The starting design was a 117-residue nanobody directed at a cupin type-2 domain-containing protein from Dehalococcoidia. It sat with CDR3 against the target's strands, while CDR1, CDR2 and part of the framework met the adjoining loops. All structures and binding effects described here were computed, and none was measured.

Target sequence: MQVLLGPEDGVTNFVMRRFVLDPGAATPHHTHDWEHEVLILEGEGVVVSADDEHPVRPGNVVYVPPAEVHQFRNTGSGTFAMLCLVPMKGHA

Starting nanobody sequence: QVQLAESGGGLVQPGGSLRLSCSASGGELDDYAVGWYRQAPGKQRELVASIGSGSSKYTNYADSVKGRFTISRDNVEKRVYLEMNNLKPEDTAVYYCNAATFFTQYWGQGTQVTVSS

The predicted pose of the binder on its target:
């Protein structure tokens, strides 16, 4: 995970981050009380809810509602990358 | 197509209670993360409470309503409720039900809650 624009740059409302996942890698399967706004940049993967998973590809937009269980997993053979925005409380 | 309906709004005195209900037609509400939002005149819409989709039991509350409001899901009735206790004038707003997946969001038309002596 790379912070593209965050507190050290003077942002006050949300943090812009880039995630890069190697083949077979995944983010934690978890939930929290803030949202994610996600744009898929590269590769093939899935976004996983509590009970389902959904394929995603470059250009797809994913909204993670507050309280929703989620995980992003690389299902391809190359890099899976995404742009992710969270509110400041989600960055601490 | 999913359509949401809110009910349970009304006029109540300070200290009173109301229970809001959200139901869906054209889909199953338990397939969605559900949030209650409110908007007072001249203010931005704000999240009040939320509950995760499906088997998730995770709930979230705005600081201004913690201890007074409770969100819950009824698996038999396929509804989501917002129990509002010890209501205050600052709780006056239109309350909206939001049902969301990773790719789709639906909003109800809203129900008015007015807390006034």

Residues are numbered sequentially along each chain, not by an antibody scheme. In CDR3, Phe102 lay among the target's Val47, Val48, Ser49, His54, Val62, Val64, Glu68 and His70, and made a backbone-to-backbone hydrogen bond with its Tyr63. In CDR2, Ser53 and Ser55 hydrogen-bonded to the target's Glu68 and Asp51, respectively. Framework residues Leu47 and Asn60 rested on the target's Pro66 and Asp33. Each step substituted nanobody residues in the parent, meaning the best design up to that point, and was compared with it.

The first step combined A33H, S50I and Y58F, and predicted binding was greatly reduced. In the parent, Ala33 of CDR1 sat against the target's Pro65 and Glu68. In CDR2, Ser50 grazed the target's Pro66 and Ala67, and Tyr58 lay on its Thr31, His32 and Ala67. The variant could not be placed reliably, so added bulk and the lost tyrosine hydroxyl were both possible causes.

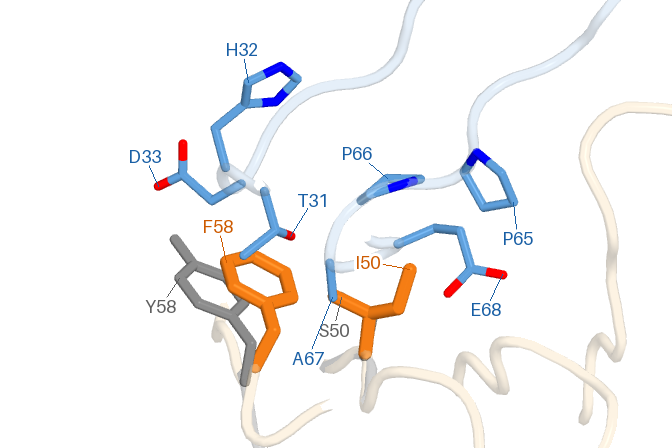
Y58F and S50I, laid onto the parent's pose near target Thr31, His32, Pro66 and Ala67, with old side chains in gray, new ones in orange and target residues in blue. In every panel, a dashed line is a polar contact in that particular model; some don't hold up in repeat predictions, and the text doesn't count them.

S55A, T101K and F102L together came out far behind in the prediction, with no dependable pose. Alanine removed the hydroxyl that Ser55 had offered the target's Asp51, and lysine put a charge where Thr101 of CDR3 had brushed the target's Tyr63 and Pro65. Leucine kept position 102 hydrophobic but gave up the flat ring. Their effects could not be separated.

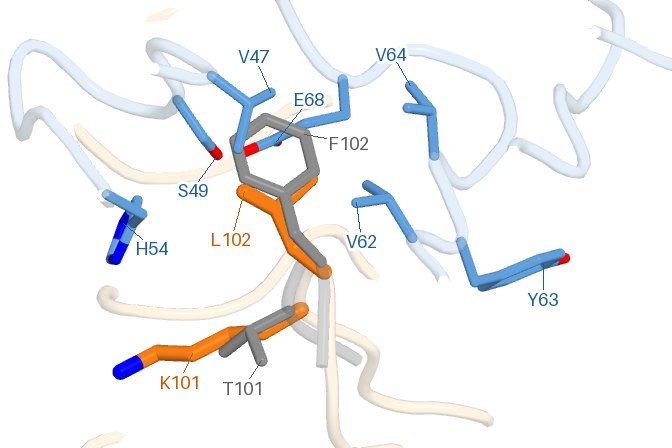
F102L and T101K, with target Val47, His54, Val62, Tyr63 and Val64.

With D31S alone, predicted binding was essentially unchanged. Neither the aspartate nor the serine at this CDR1 position made steady contact with the target, so the charge seemed to matter little in this parent. The substitution was not kept.

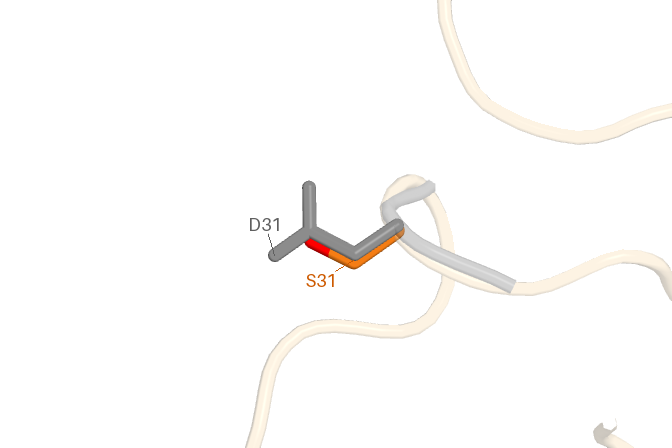
D31S, with no target residue near enough to be drawn.

The next step, G52I with S53R and F103Y, was predicted to impair binding severely. Gly52 of CDR2 had only skimmed the target's Ala67 and Glu68, Ser53 had bonded to that glutamate, and Phe103 of CDR3 had rested on the target's His54 and Val56. Arginine might look a natural partner for glutamate, but it is much longer than serine, and isoleucine added bulk right beside it. No trustworthy pose emerged to show which change mattered.

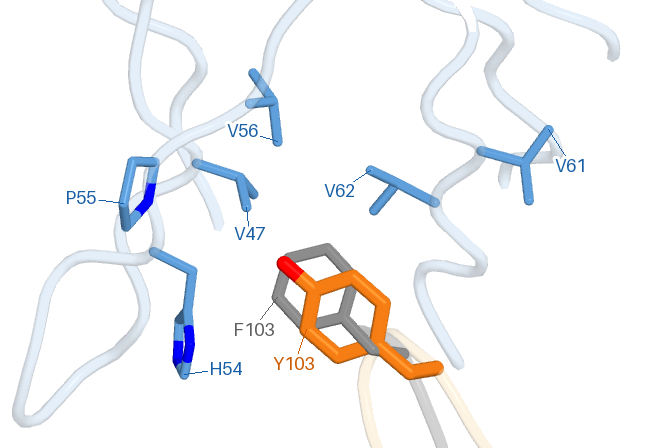
F103Y, with target Val47, His54, Val56 and Val62.

A33I on its own made a much poorer predicted binder. The alanine methyl group had fitted against the target's Pro65 and Glu68, whereas the isoleucine variant found no convincing placement. There was probably too little room for a larger, branched side chain, which would also be consistent with the earlier histidine variant.

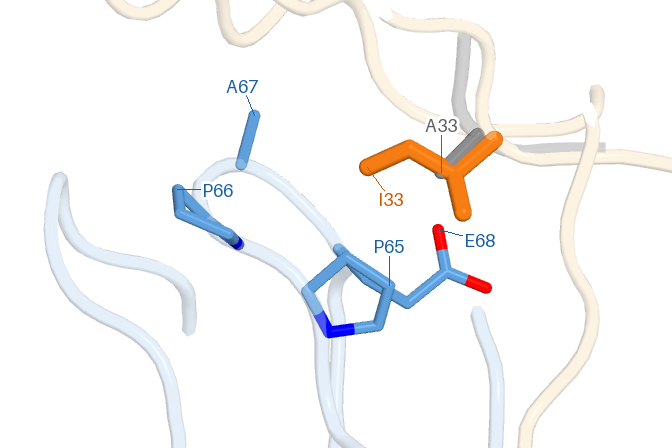
A33I, with target Pro65, Pro66, Ala67 and Glu68.

Predicted binding also fell sharply with S50R, T101R and F103Y, and the pose became uncertain. Long, charged arginines replaced small residues that had lightly touched the target, Ser50 at its Pro66 and Ala67 and Thr101 at its Tyr63 and Pro65. Those largely nonpolar neighbors would offer a charge little compensation. The tyrosine, again in company, could not be judged by itself.

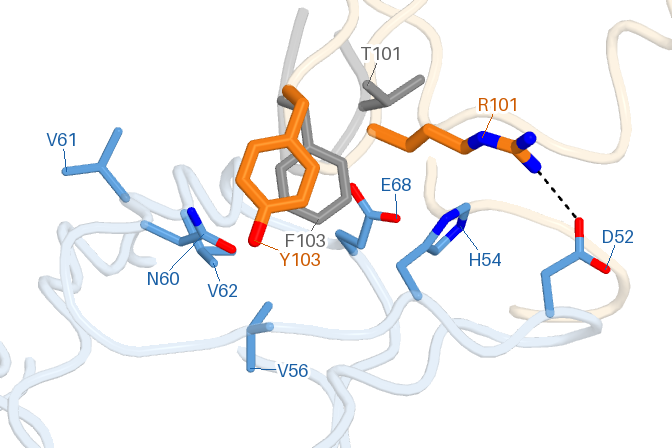
F103Y and T101R, with target Asp52, His54, Val56, Val62 and Glu68.

S53D, G54N and F102W put the design far behind its parent in the prediction. Aspartate brought a negative charge to the position that had bonded to the target's Glu68, and asparagine replaced a flexible CDR2 glycine at the edge of the target's Asp51. Tryptophan enlarged the ring lying among the target's valines. Any of these could have hurt, and no reliable complex was obtained.

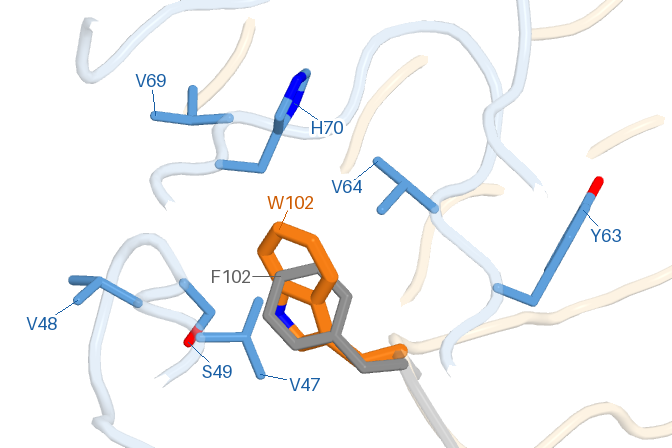
F102W, with target Val47, Val48, Ser49, Tyr63, Val64 and His70.

S55D left predicted binding about where it had been. Ser55 had hydrogen-bonded to the target's Asp51, whereas the aspartate made no lasting contact, as might be expected of two like charges. Giving up those bonds cost little, which suggested that they contributed little, perhaps because water could replace them. The parent kept its serine.

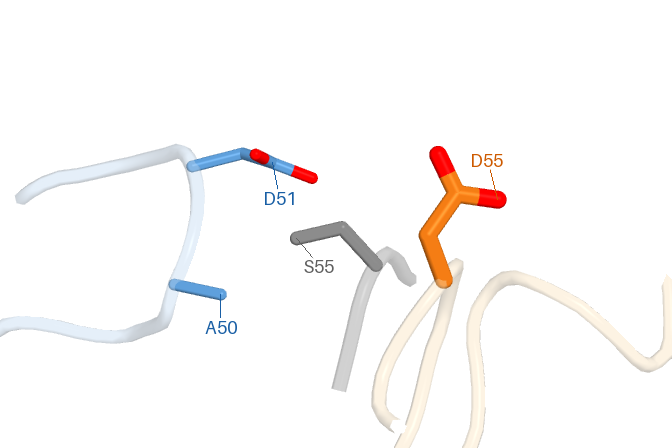
S55D, with target Ala50 and Asp51.

Combining A33S, G52L and Q105K gave a far poorer predicted binder with no settled pose. Serine made the contact with the target's Pro65 and Glu68 more polar, and leucine added bulk where Gly52 had passed close to its Ala67 and Glu68. Lysine replaced the CDR3 glutamine that had leaned on the target's Tyr63. Serine is small, so crowding at position 33 was an unlikely cause here, though crowding at 52 was plausible.

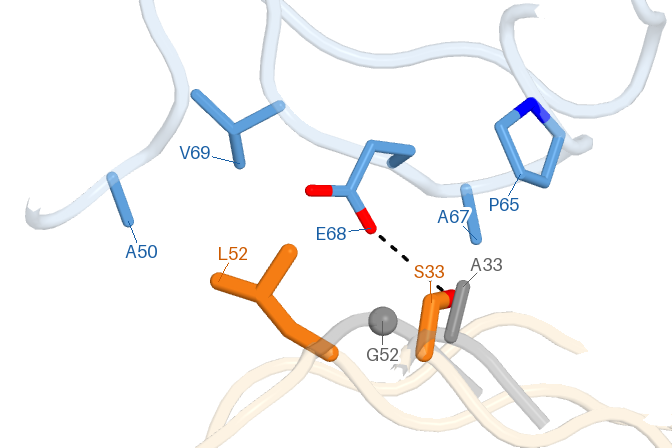
G52L and A33S, with target Pro65, Ala67, Glu68 and Val69.

I51Y, T101I and F102M were together predicted to impair binding heavily. Ile51 of CDR2 had made only glancing contact with the target's Ala67, and Thr101 with its Tyr63 and Pro65. Both were enlarged, while the well-enclosed ring at 102 became a flexible chain. The variant could not be positioned with confidence, and no single cause stood out.

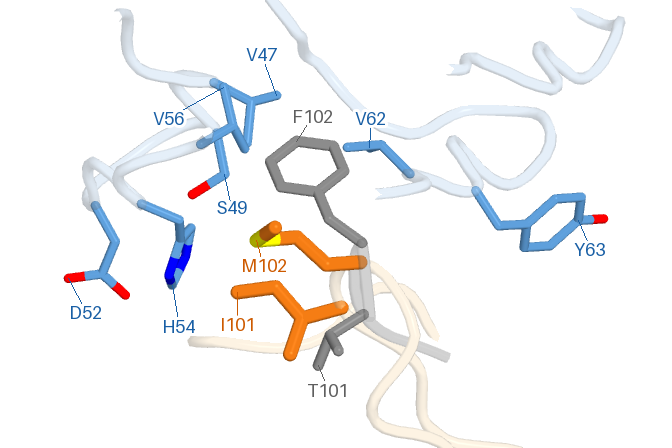
F102M and T101I, with target Val47, His54, Val56, Val62 and Tyr63.

F102W, now by itself, greatly reduced predicted binding. Phenylalanine had nestled between the target's strand valines and His54 and its loop residues Ser49, Glu68 and His70, but tryptophan gave no credible pose. Being aromatic was evidently not enough. The site appeared to need a particular size and shape, and this substitution could by itself account for the earlier result with S53D and G54N.

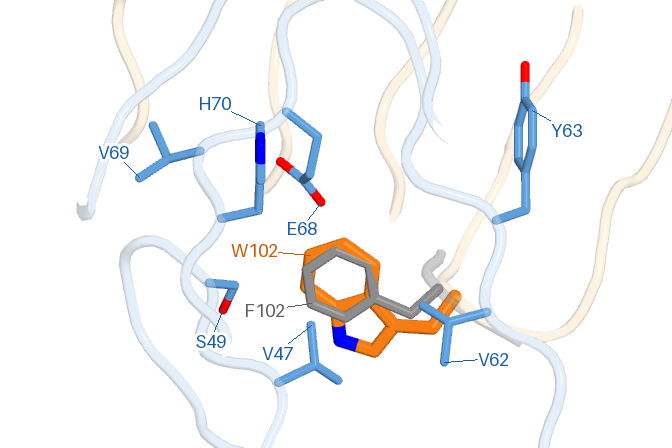
F102W, with target Val47, Ser49, Val62, Tyr63, Glu68 and His70.

F102M alone likewise came out far behind in the prediction, without a dependable pose. Methionine is hydrophobic and adaptable, but it lacks a rigid, flat face to lay against the target's valines and histidines. Taken with tryptophan, and less directly with leucine, this suggested a site closely matched to the phenyl ring. That fit may also have held the backbone in place against the target's Tyr63.

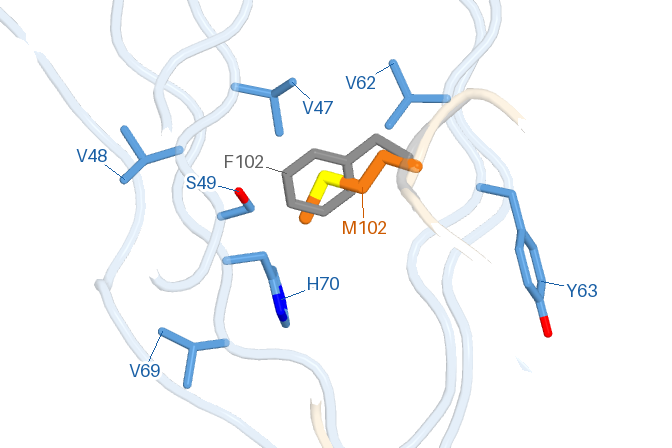
F102M, with target Val47, Val48, Val62, Tyr63 and His70.

With I51M, predicted binding was improved, and the variant became the new parent. Methionine only grazed the target's Ala67, just as isoleucine had. Elsewhere, the nanobody's Asp30 and Asp31 now lay near the target's Asp51 and Asp52, respectively, pairings that should be unfavorable. The contacts therefore did not explain the gain, although an unbranched side chain may have let CDR2 settle differently.

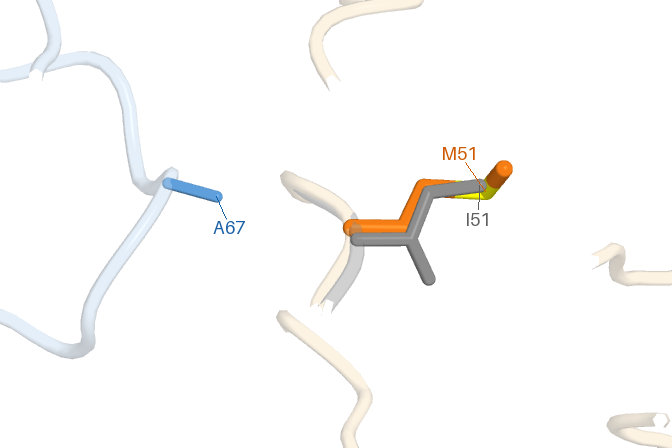
I51M, with target Ala67.

On this parent, S53A, G54R and Y58A reduced predicted binding drastically, leaving no reliable placement. The alanines removed both the hydroxyl that had bonded to the target's Glu68 and the ring that had covered its Thr31 and Ala67. Arginine replaced the glycine near the target's Asp51, but any attraction there did not make up for the combined changes.

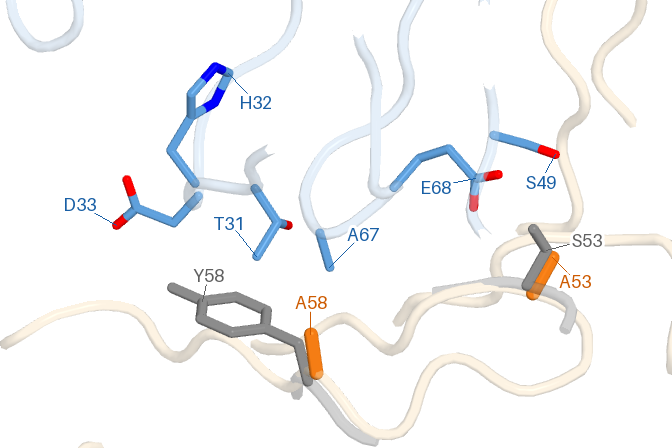
Y58A and S53A, with target Thr31, His32, Ser49, Ala67 and Glu68.

S55A, S56P and Y58T yielded a much poorer predicted binder, though a pose was retained. Ala55 lost the bonds to the target's Asp51, and Pro56 lost the serine's light contact with its Ala50 and Val69. Thr58 still touched the target's Thr31 and hydrogen-bonded to the backbone of its Ala67, but no longer reached its His32. The nanobody's Asp30 was also no longer close to the target's Asp51. Since S55D had been tolerated, the missing ring or a proline-stiffened CDR2 seemed the likelier cause, though neither was isolated.

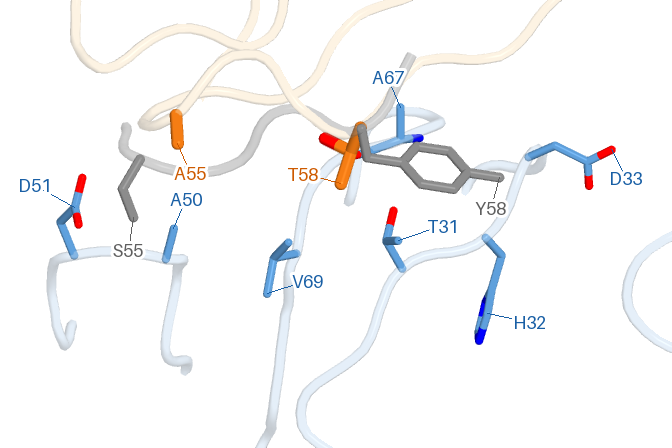
Y58T and S55A, with target Thr31, His32, Ala50, Asp51 and Ala67.

D31S, T104V and Q105G together came out ahead in the prediction, and all three were kept. Serine removed the negative charge that had sat near the target's Asp52. Position 104 in CDR3 made no steady contact as either threonine or valine, and glycine gave up the glutamine's contact with the target's Tyr63. Relief of repulsion would fit with D31S having been neutral earlier, when Asp31 had no such neighbor. A change in CDR3 conformation was also possible, so no one substitution could be credited.

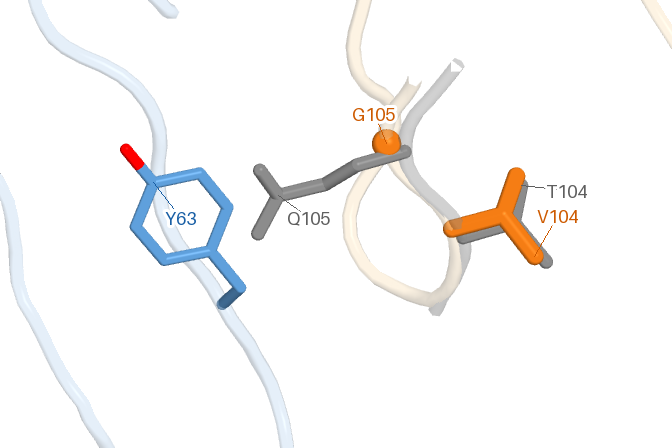
Q105G and T104V, with target Tyr63.

That variant was the best of the run. Carrying D31S, I51M, T104V and Q105G, it was a far better predicted binder than the starting design, with a confidently modelled interface.

Final nanobody sequence: QVQLAESGGGLVQPGGSLRLSCSASGGELDSYAVGWYRQAPGKQRELVASMGSGSSKYTNYADSVKGRFTISRDNVEKRVYLEMNNLKPEDTAVYYCNAATFFVGYWGQGTQVTVSS

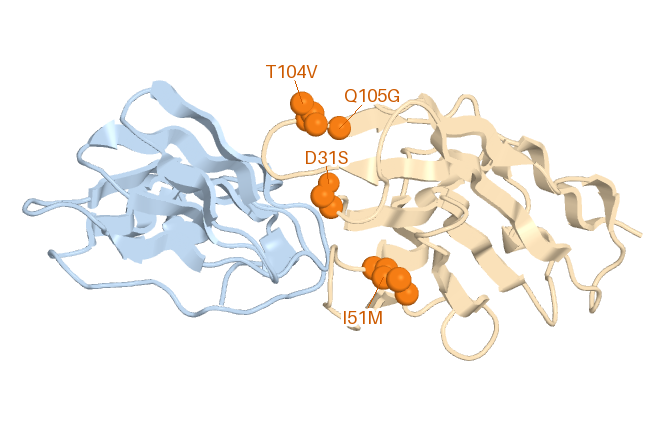
The whole final complex, with the target in pale blue, the nanobody in pale orange and side chains that differ from the start as orange spheres.

For this target, the predictions favor a phenylalanine at nanobody position 102, set among the target's strand valines and nearby histidines, with its backbone bonded to the target's Tyr63. They also favor a small alanine at 33 against the target's Pro65 and Glu68. The best design further kept Ser53 bonded to the target's Glu68, Tyr58 on its Thr31 and Ala67, and Phe103 on its His54, although these were only ever changed in combination. The bonds from Ser55 to the target's Asp51 appeared dispensable.

The predicted gains came from outside the main contacts, with methionine at 51 and the combination of Ser31, Val104 and Gly105. The clearest things to avoid are tryptophan or methionine at 102 and isoleucine at 33. More tentatively, the predictions argue against bulky or charged replacements at 50, 52 to 54 and 101, and against an acidic residue at 31 when it faces the target's Asp52.